# Nanobody substitutions against a bacterial carrier domain

The nanobody covered a mostly helical surface of a bacterial carrier domain-containing protein. That surface ran along a helix near the C-terminus, took in the chain's tail and reached across to the N-terminal helix.

Target sequence: MTDEDIRSVLRDELGRIAPEIDFDRLDPSVDLREQADLDSMDVLNLLTALHQRLGVDIPESKAAALATVDAVVAYISSRRSGL

Starting nanobody: QVQLQESGGGLVQAGGSLRLSCAASGSIHIIYQSGWYRQAPGKEREFVAGIDIVGDTNYADSVKGRFTISRDNAKNTVYLQMNSLKPEDTAVYYCAVRARLPGVRLGSSGSSYIYWGQGTQVTVSS

A model of the two together, with the target as the first chain:
Amino acid sequence: MTDEDIRSVLRDELGRIAPEIDFDRLDPSVDLREQADLDSMDVLNLLTALHQRLGVDIPESKAAALATVDAVVAYISSRRSGL
Amino acid sequence: QVQLQESGGGLVQAGGSLRLSCAASGSIHIIYQSGWYRQAPGKEREFVAGIDIVGDTNYADSVKGRFTISRDNAKNTVYLQMNSLKPEDTAVYYCAVRARLPGVRLGSSGSSYIYWGQGTQVTVSS
């Protein structure tokens, strides 16, 4: 699974939670809650959906570190394929 | 361009300890994960330890409980603390980093790459 594939899944799942968001206009380095009308529960729901769809364990304790598109892609990429 | 420099290798007696460092230089946007591999003469390069963006660690079974990977994000440096060293640990140790460079857009083909260091020799004598 490439970074492009992970981004596509993230776009799909974010679109289900917040369909008003233009994913292509998001800054991937900025906290999703700062640039979109999302709260901490929305981010947690997003991470839960990614876990279910991609089989990557995402502990609730890591949610604060996984609040940007960059961080989510990096985390999933590292868990699905090693160095 | 990203360059990785390992240091801290050397000769040590069995049962001893060494700490390896890997300093990353150059412009980096984000580090996805860092790790250590090793290669003994006549053998294939093998995974030793890794650490991801959230700090979760992973180890080869042969080193679990003896080696500890850590990092200092402020210095773009990853470490490998090697305790209870055995002659079987003798190898060249390589640092590896998966990272995205500044200006590389997320989702483009080849958006992240694996960078390798030059290696540092660790020799464990009996």
């Amino acid at each position: 699974m490439t970074d492009e594939d992970i981004r596509s899944v993230l776009r799909d799942e974010l679109g289900r939670i917040a369909p008003e968001i233009d994913f292509d206009r998001l800054d991937p380095s900025v906290d999703l809650r700062e640039q979109a009308d999302l709260d901490s529960m929305d981010v947690l729901n997003l991470l839960t959906a990614l876990h279910q769809r991609l089989g990557v364990d995402i502990p609730e304790s890591k949610a604060a570190a996984l609040a940007t598109v960059d961080a989510v892609v990096a985390y999933i990429s590292s868990r699905r394929s090693g160095l | 361009q990203v360059q990785l420099q390992e240091s801290g290798g050397g000769l040590v007696q069995a049962g001893g300890s060494l700490r390896l460092s890997c300093a990353a230089s150059g412009s980096i946007h984000i580090i996805y994960q860092s790790g250590w591999y090793r290669q003994a003469p006549g053998k294939e390069r093998e995974f030793v330890a890794g650490i991801d963006i959230v700090g979760d660690t992973n180890y080869a079974d042969s080193v679990k409980g003896r080696f500890t990977i850590s990092r200092d994000n402020a210095k773009n440096t990853v470490y490998l603390q090697m305790n209870s060293l055995k002659p079987e640990d003798t190898a060249v140790y390589y640092c590896a980093v998966r990272a995205r460079l500044p200006g590389v857009r997320l989702g483009s083909s080849g958006s992240s790459y694996i960078y390798w260091g030059q290696g540092t020799q660790v020799t464990v004598s009996s």

All structures and outcomes here were computed, and none was measured in a laboratory. Numbering is sequential along each chain rather than by an antibody scheme, and substitutions always refer to the binder.

At the start, CDR1 lay against target D3, D70 and A74 through S78, while CDR2 met target K62, L66, Y75 and R79. CDR3 reached target D3, R7, D70, V73 and the terminal L83. Each round modified the current lead, initially this design, and was compared with it.

## Round 1: I53V

I53V performed on a par with the current lead in silico and was not kept. The smaller CDR2 side chain still rested against target A74 and Y75, suggesting that the extra carbon was dispensable. Binder V54 gained contact with target A65 but lost its backbone hydrogen bond to target K62, and binder R105 approached the like-charged target R7.

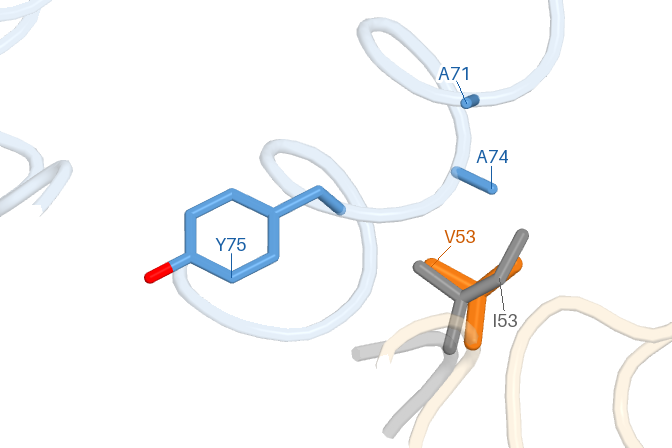
I53V beside target A71, A74 and Y75, with the old side chain gray, the new one orange and target residues blue. Here and below, any dashes link polar atoms that lie close in one sampled model; the description keeps to bonds found in a majority of the models.

## Round 2: H29Y+Q33L+R100K+G107N

In silico, H29Y+Q33L+R100K+G107N matched the current lead, which stayed. Y29 preserved the hydrogen bond to target D70 and added packing there and on target S29, while K100 retained the D70 salt bridge. L33 extended its contacts to target G82, and N107 found no stable partner. Binder I53 and L106 lost target A74 and V73, respectively, perhaps cancelling the gains.

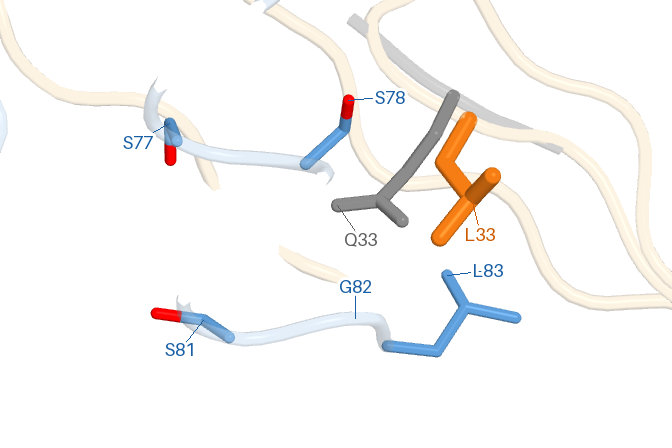
Q33L near target S78, G82 and L83.

## Round 3: V54Y+R98F+S108I+I114M

V54Y+R98F+S108I+I114M underperformed heavily in silico, leaving no reliable binding pose. V54 had nestled among target K62, L66 and Y75, where tyrosine may have been too large. Phenylalanine could not reproduce R98's hydrogen bond to the target G82 backbone. No single substitution could be blamed.

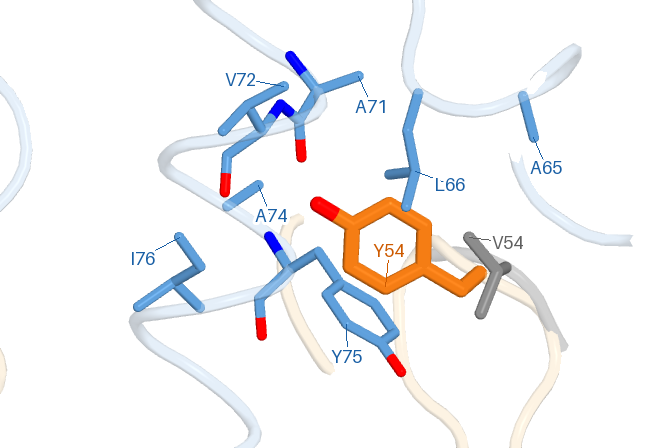
V54Y near target L66 and Y75, with the variant overlaid on the earlier pose.

## Round 4: D52G+R98K+S111D

D52G+R98K+S111D fell far below the current lead in silico, and its placement was uncertain. Glycine removed D52's salt bridge to target R79, and lysine shortened the side chain that had reached target G82. Aspartate put a negative charge where S111 had hydrogen-bonded to target D3, plausibly causing repulsion.

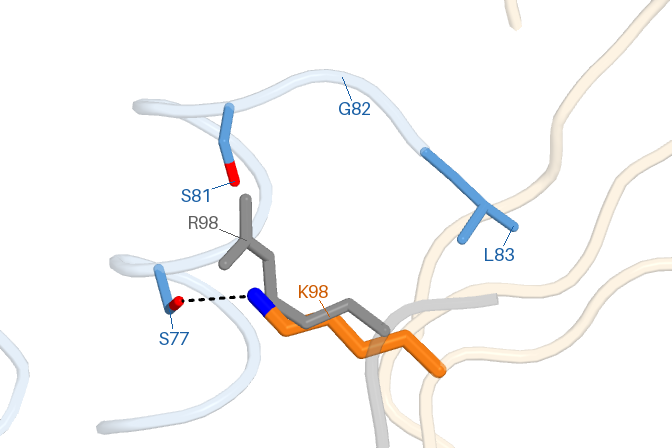
R98K near target S81, G82 and L83.

## Round 5: Y113K

Y113K outperformed the starting design in silico and became the current lead. Neither tyrosine nor lysine made a lasting target contact from this CDR3 position, so the contacts did not explain the gain.

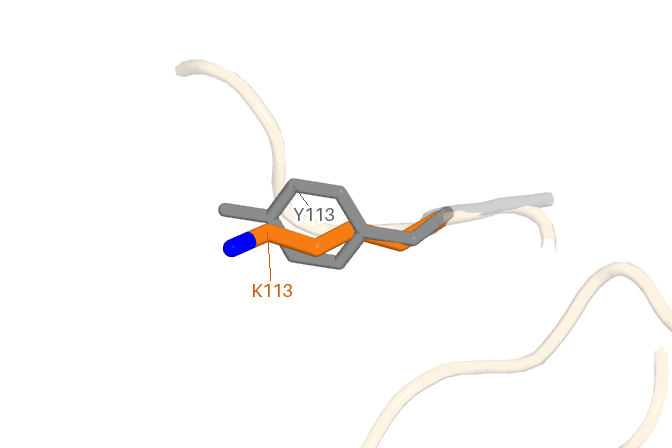
Y113K, with no target residue close enough to draw.

## Round 6: Q33L+P102R+S108T+I114E

Q33L+P102R+S108T+I114E came out level in silico and was set aside. L33 again added target G82 to its contacts, R102 stayed clear of the target like the proline before it, and T108 grazed target E4. E114 lay against target L83 as isoleucine had, presumably through its methylene groups. Binder Y37 lost its hydrogen bond to the L83 backbone.

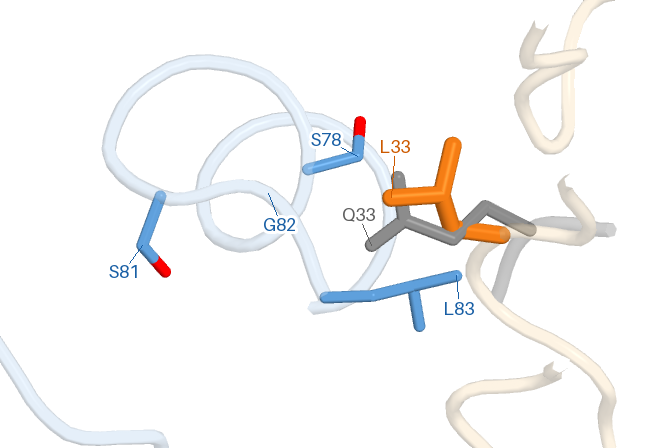
Q33L beside target S78, S81, G82 and L83.

## Round 7: I30K+Q33T+I53F+A96F

With I30K+Q33T+I53F+A96F, the design underperformed badly in silico and had no dependable pose. I53 had fitted against target A71, A74 and Y75, and A96 had brushed target L83, so either phenylalanine could have crowded the interface. The changes at I30, against target D70, and Q33, against target S78 and L83, could also have contributed.

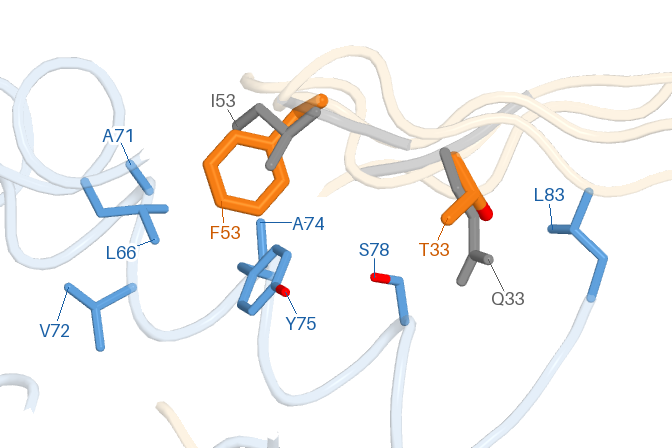
I53F and Q33T near target A74, Y75, S78 and L83, overlaid on the earlier pose.

## Round 8: H29L+R100K+S111V

H29L+R100K+S111V underperformed by a wide margin in silico, without a trustworthy complex. Leucine and valine could not supply the side-chain hydrogen bonds from H29 to target D70 and from S111 to target D3. Because K100 had kept its salt bridge in round 2, these polar losses seemed the likelier cause.

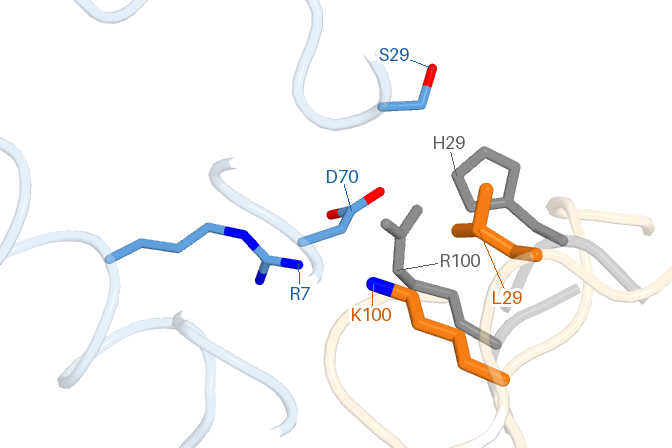
R100K and H29L near target R7, S29 and D70.

## Round 9: I114E

I114E alone strongly underperformed the current lead in silico, with no credible pose. It replaced a hydrophobic partner of target L83 with an acid near the target's terminal carboxylate. Yet round 6 had tolerated it, so its cost appeared to depend on the accompanying residues.

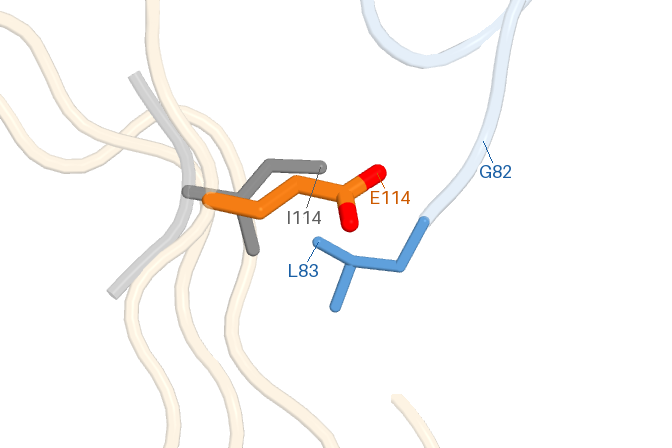
I114E beside target G82 and L83.

## Round 10: Y32W+D52S+D56S

Y32W+D52S+D56S produced a large drop in silico and an unresolved pose. Tryptophan lacked the hydroxyl with which Y32 could bond to target D3, and brought more bulk to target A74 and S77. The serines removed the CDR2 salt bridges to target K62 and R79.

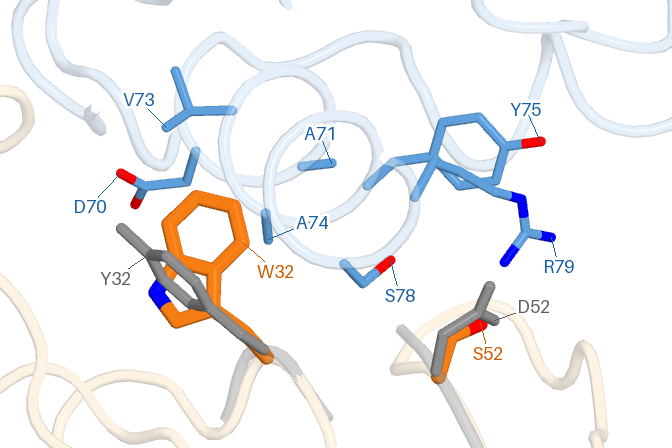
Y32W and D52S near target A74, Y75 and R79, overlaid on the earlier pose.

## Round 11: G35L+D56K+S112D

G35L+D56K+S112D also underperformed severely in silico, and no convincing complex formed. Lysine reversed the charge facing target K62 and R79, while aspartate replaced S112, a hydrogen-bond partner of the acidic target D3. Both invited repulsion, and L35 added bulk near target L83.

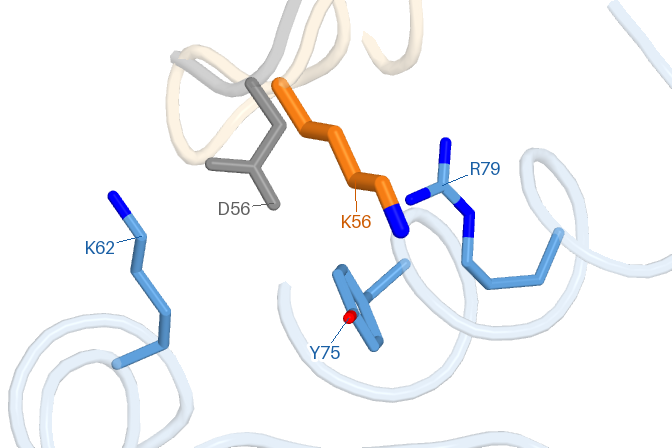
D56K facing target K62, Y75 and R79.

## Round 12: L106W

L106W underperformed in silico and was dropped. Leucine had lain against target R7 and V73. Tryptophan kept R7 and reached target F23, P28 and V69 but lost V73, suggesting that a snug fit mattered more here than a broad one.

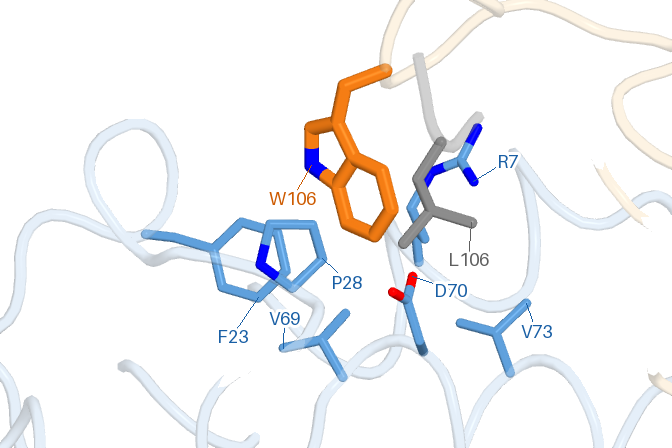
L106W among target R7, F23, P28, V69 and V73.

## Round 13: H29Y+Q33G+D56L

H29Y+Q33G+D56L outperformed the current lead in silico, and all three were carried forward. Y29 added packing to the hydrogen bond with target D70, while G33 only skimmed target S78 and L83. L56 traded salt bridges for contact with target P59, K62 and Y75, a patch whose rings and lysine methylenes plausibly suited leucine.

Binder D52 gained contact with target Y75, and binder R98 with target L83. Binder Y37 lost its hydrogen bond to L83, and binder I53 left target A74. Credit could not be divided among the substitutions.

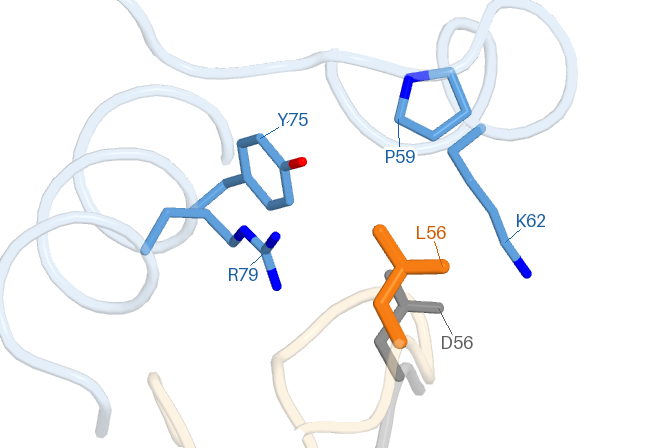
D56L beside target P59, K62, Y75 and R79.

## Round 14: Y29S+D52Y+V54Q+S111H

In silico, Y29S+D52Y+V54Q+S111H underperformed sharply and gave no reliable pose. It removed the ring against target D70 and the remaining acid paired with target R79. It also made position 54 polar beside target L66 and enlarged the serine at target D3. Any of these could have mattered.

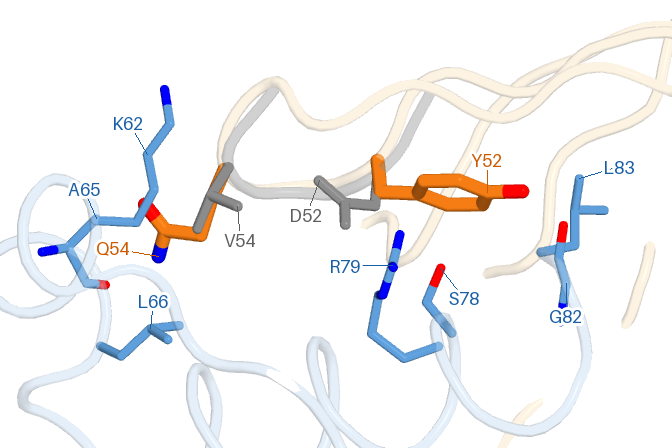
D52Y and V54Q near target K62, L66 and R79, overlaid on the earlier pose.

## Round 15: I53V+P102R+L106V+I114E

I53V+P102R+L106V+I114E outperformed in silico and took over as the current lead. V53 regained target A74 alongside Y75. V106 gave up target R7 but held V73 and added P28 and V69, a compact hydrophobic fit. E114 stayed against target L83, joined by binder A96, while binder I30 and Y32 lost packing on target D70 and D3, respectively.

R102 made no stable contact, but it accompanied E114 both times the acid was tolerated, so it may have offset the charge. That idea was not tested in isolation.

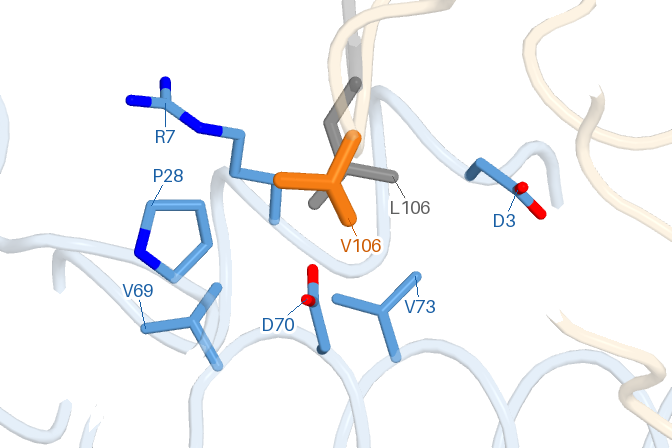
L106V near target R7, P28, V69 and V73.

## Round 16: G33Q

G33Q restored the original residue and underperformed drastically in silico, losing a well-defined pose. Glycine had made only glancing contact with target S78 and L83. Since glutamine had fitted in earlier designs, the intervening substitutions may have left it less room or made glycine's flexibility useful.

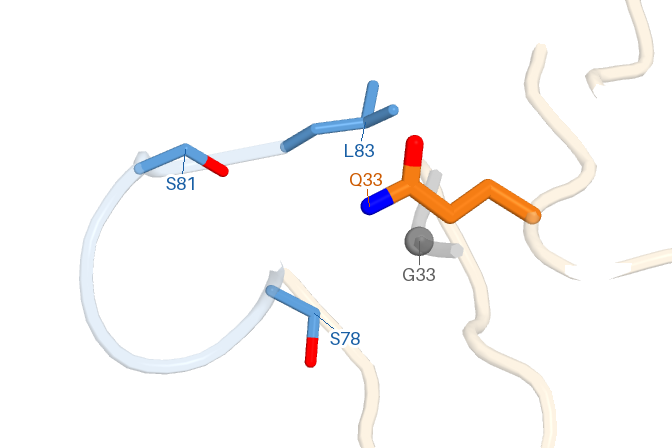
G33Q near target S78, S81 and L83.

## Round 17: S34P+V54P+R98K

S34P+V54P+R98K landed far behind the current lead in silico, with its pose in doubt. Proline lacks a backbone NH and could have disrupted V54's backbone bond to target K62, or distorted CDR1 at position 34. Lysine might not have reproduced R98's hydrogen bond to target S81 and packing on target L83.

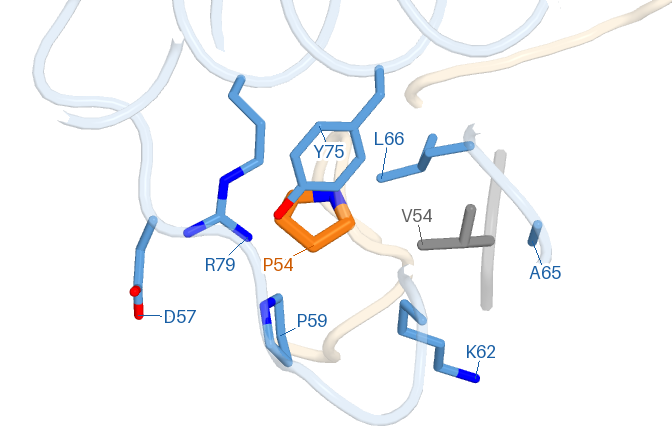
V54P near target K62, L66 and Y75, overlaid on the earlier pose.

## Round 18: S112E

S112E by itself greatly underperformed in silico, and the binder could not be placed reliably. Serine had bonded to target D3 through both backbone and side chain. Glutamate probably repelled that aspartate, consistent with the result for the S112D combination.

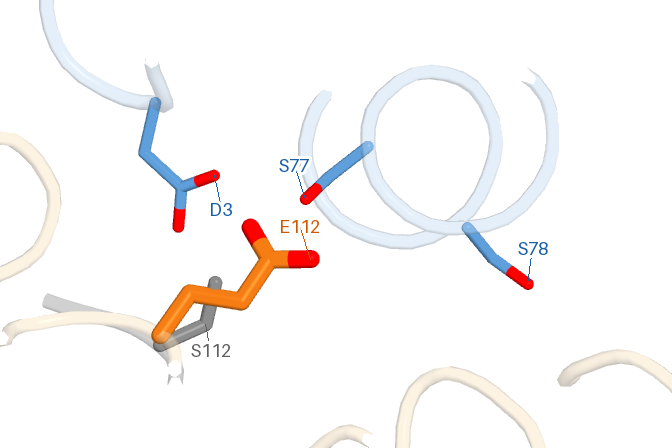
S112E near target D3, S77 and S78, overlaid on the earlier pose.

## Round 19: Y32K+R98S+G107N+S109H

Y32K+R98S+G107N+S109H underperformed steeply in silico and yielded no dependable complex. Lysine removed the ring against target A74 and S77, and serine was probably too short to replace R98 at target S81 and L83. G107 and S109 had only brushed the target's N-terminal helix, though their replacements could not be cleared.

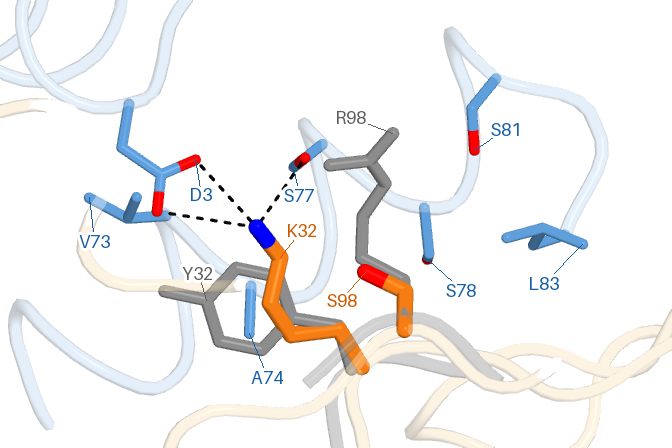
Y32K and R98S near target D3, A74, S77, S81 and L83.

## The resulting design

The best design came from round 15 and carried H29Y+Q33G+I53V+D56L+P102R+L106V+Y113K+I114E. It far outperformed the start in silico, with a confidently predicted interface.

Final nanobody: QVQLQESGGGLVQAGGSLRLSCAASGSIYIIYGSGWYRQAPGKEREFVAGIDVVGLTNYADSVKGRFTISRDNAKNTVYLQMNSLKPEDTAVYYCAVRARLRGVRVGSSGSSKEYWGQGTQVTVSS

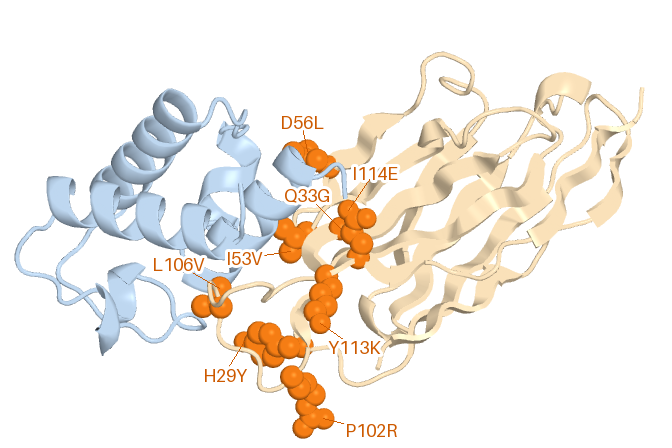
The whole final complex, with the target pale blue, the binder pale orange and side chains that differ from the start as orange spheres.

## What the predictions favor

The predictions favored hydrogen-bond donors at the target's acids: binder Y32, S111 and S112 at D3, and binder Y29 and a positive residue at 100 at D70. Binder D52 paired with target R79, and binder R98 held target S81 and L83. Every variant replacing binder 32, 52, 54, 98 or 111 fared much worse, although each included other changes.

Hydrophobic patches suited modest aliphatic side chains: binder V53 at target A74 and Y75, V54 at target K62, L66 and Y75, L56 at target P59, K62 and Y75, and V106 at target P28, V69 and V73. The computed results also favored lysine at binder 113 and, in the final background, glycine at 33.

They argued most directly against glutamate at binder 112, tryptophan at 106 and I114E on its own. Large aromatics at binder 53 or 54 and a positive charge at 56 also looked risky, on evidence from combinations only.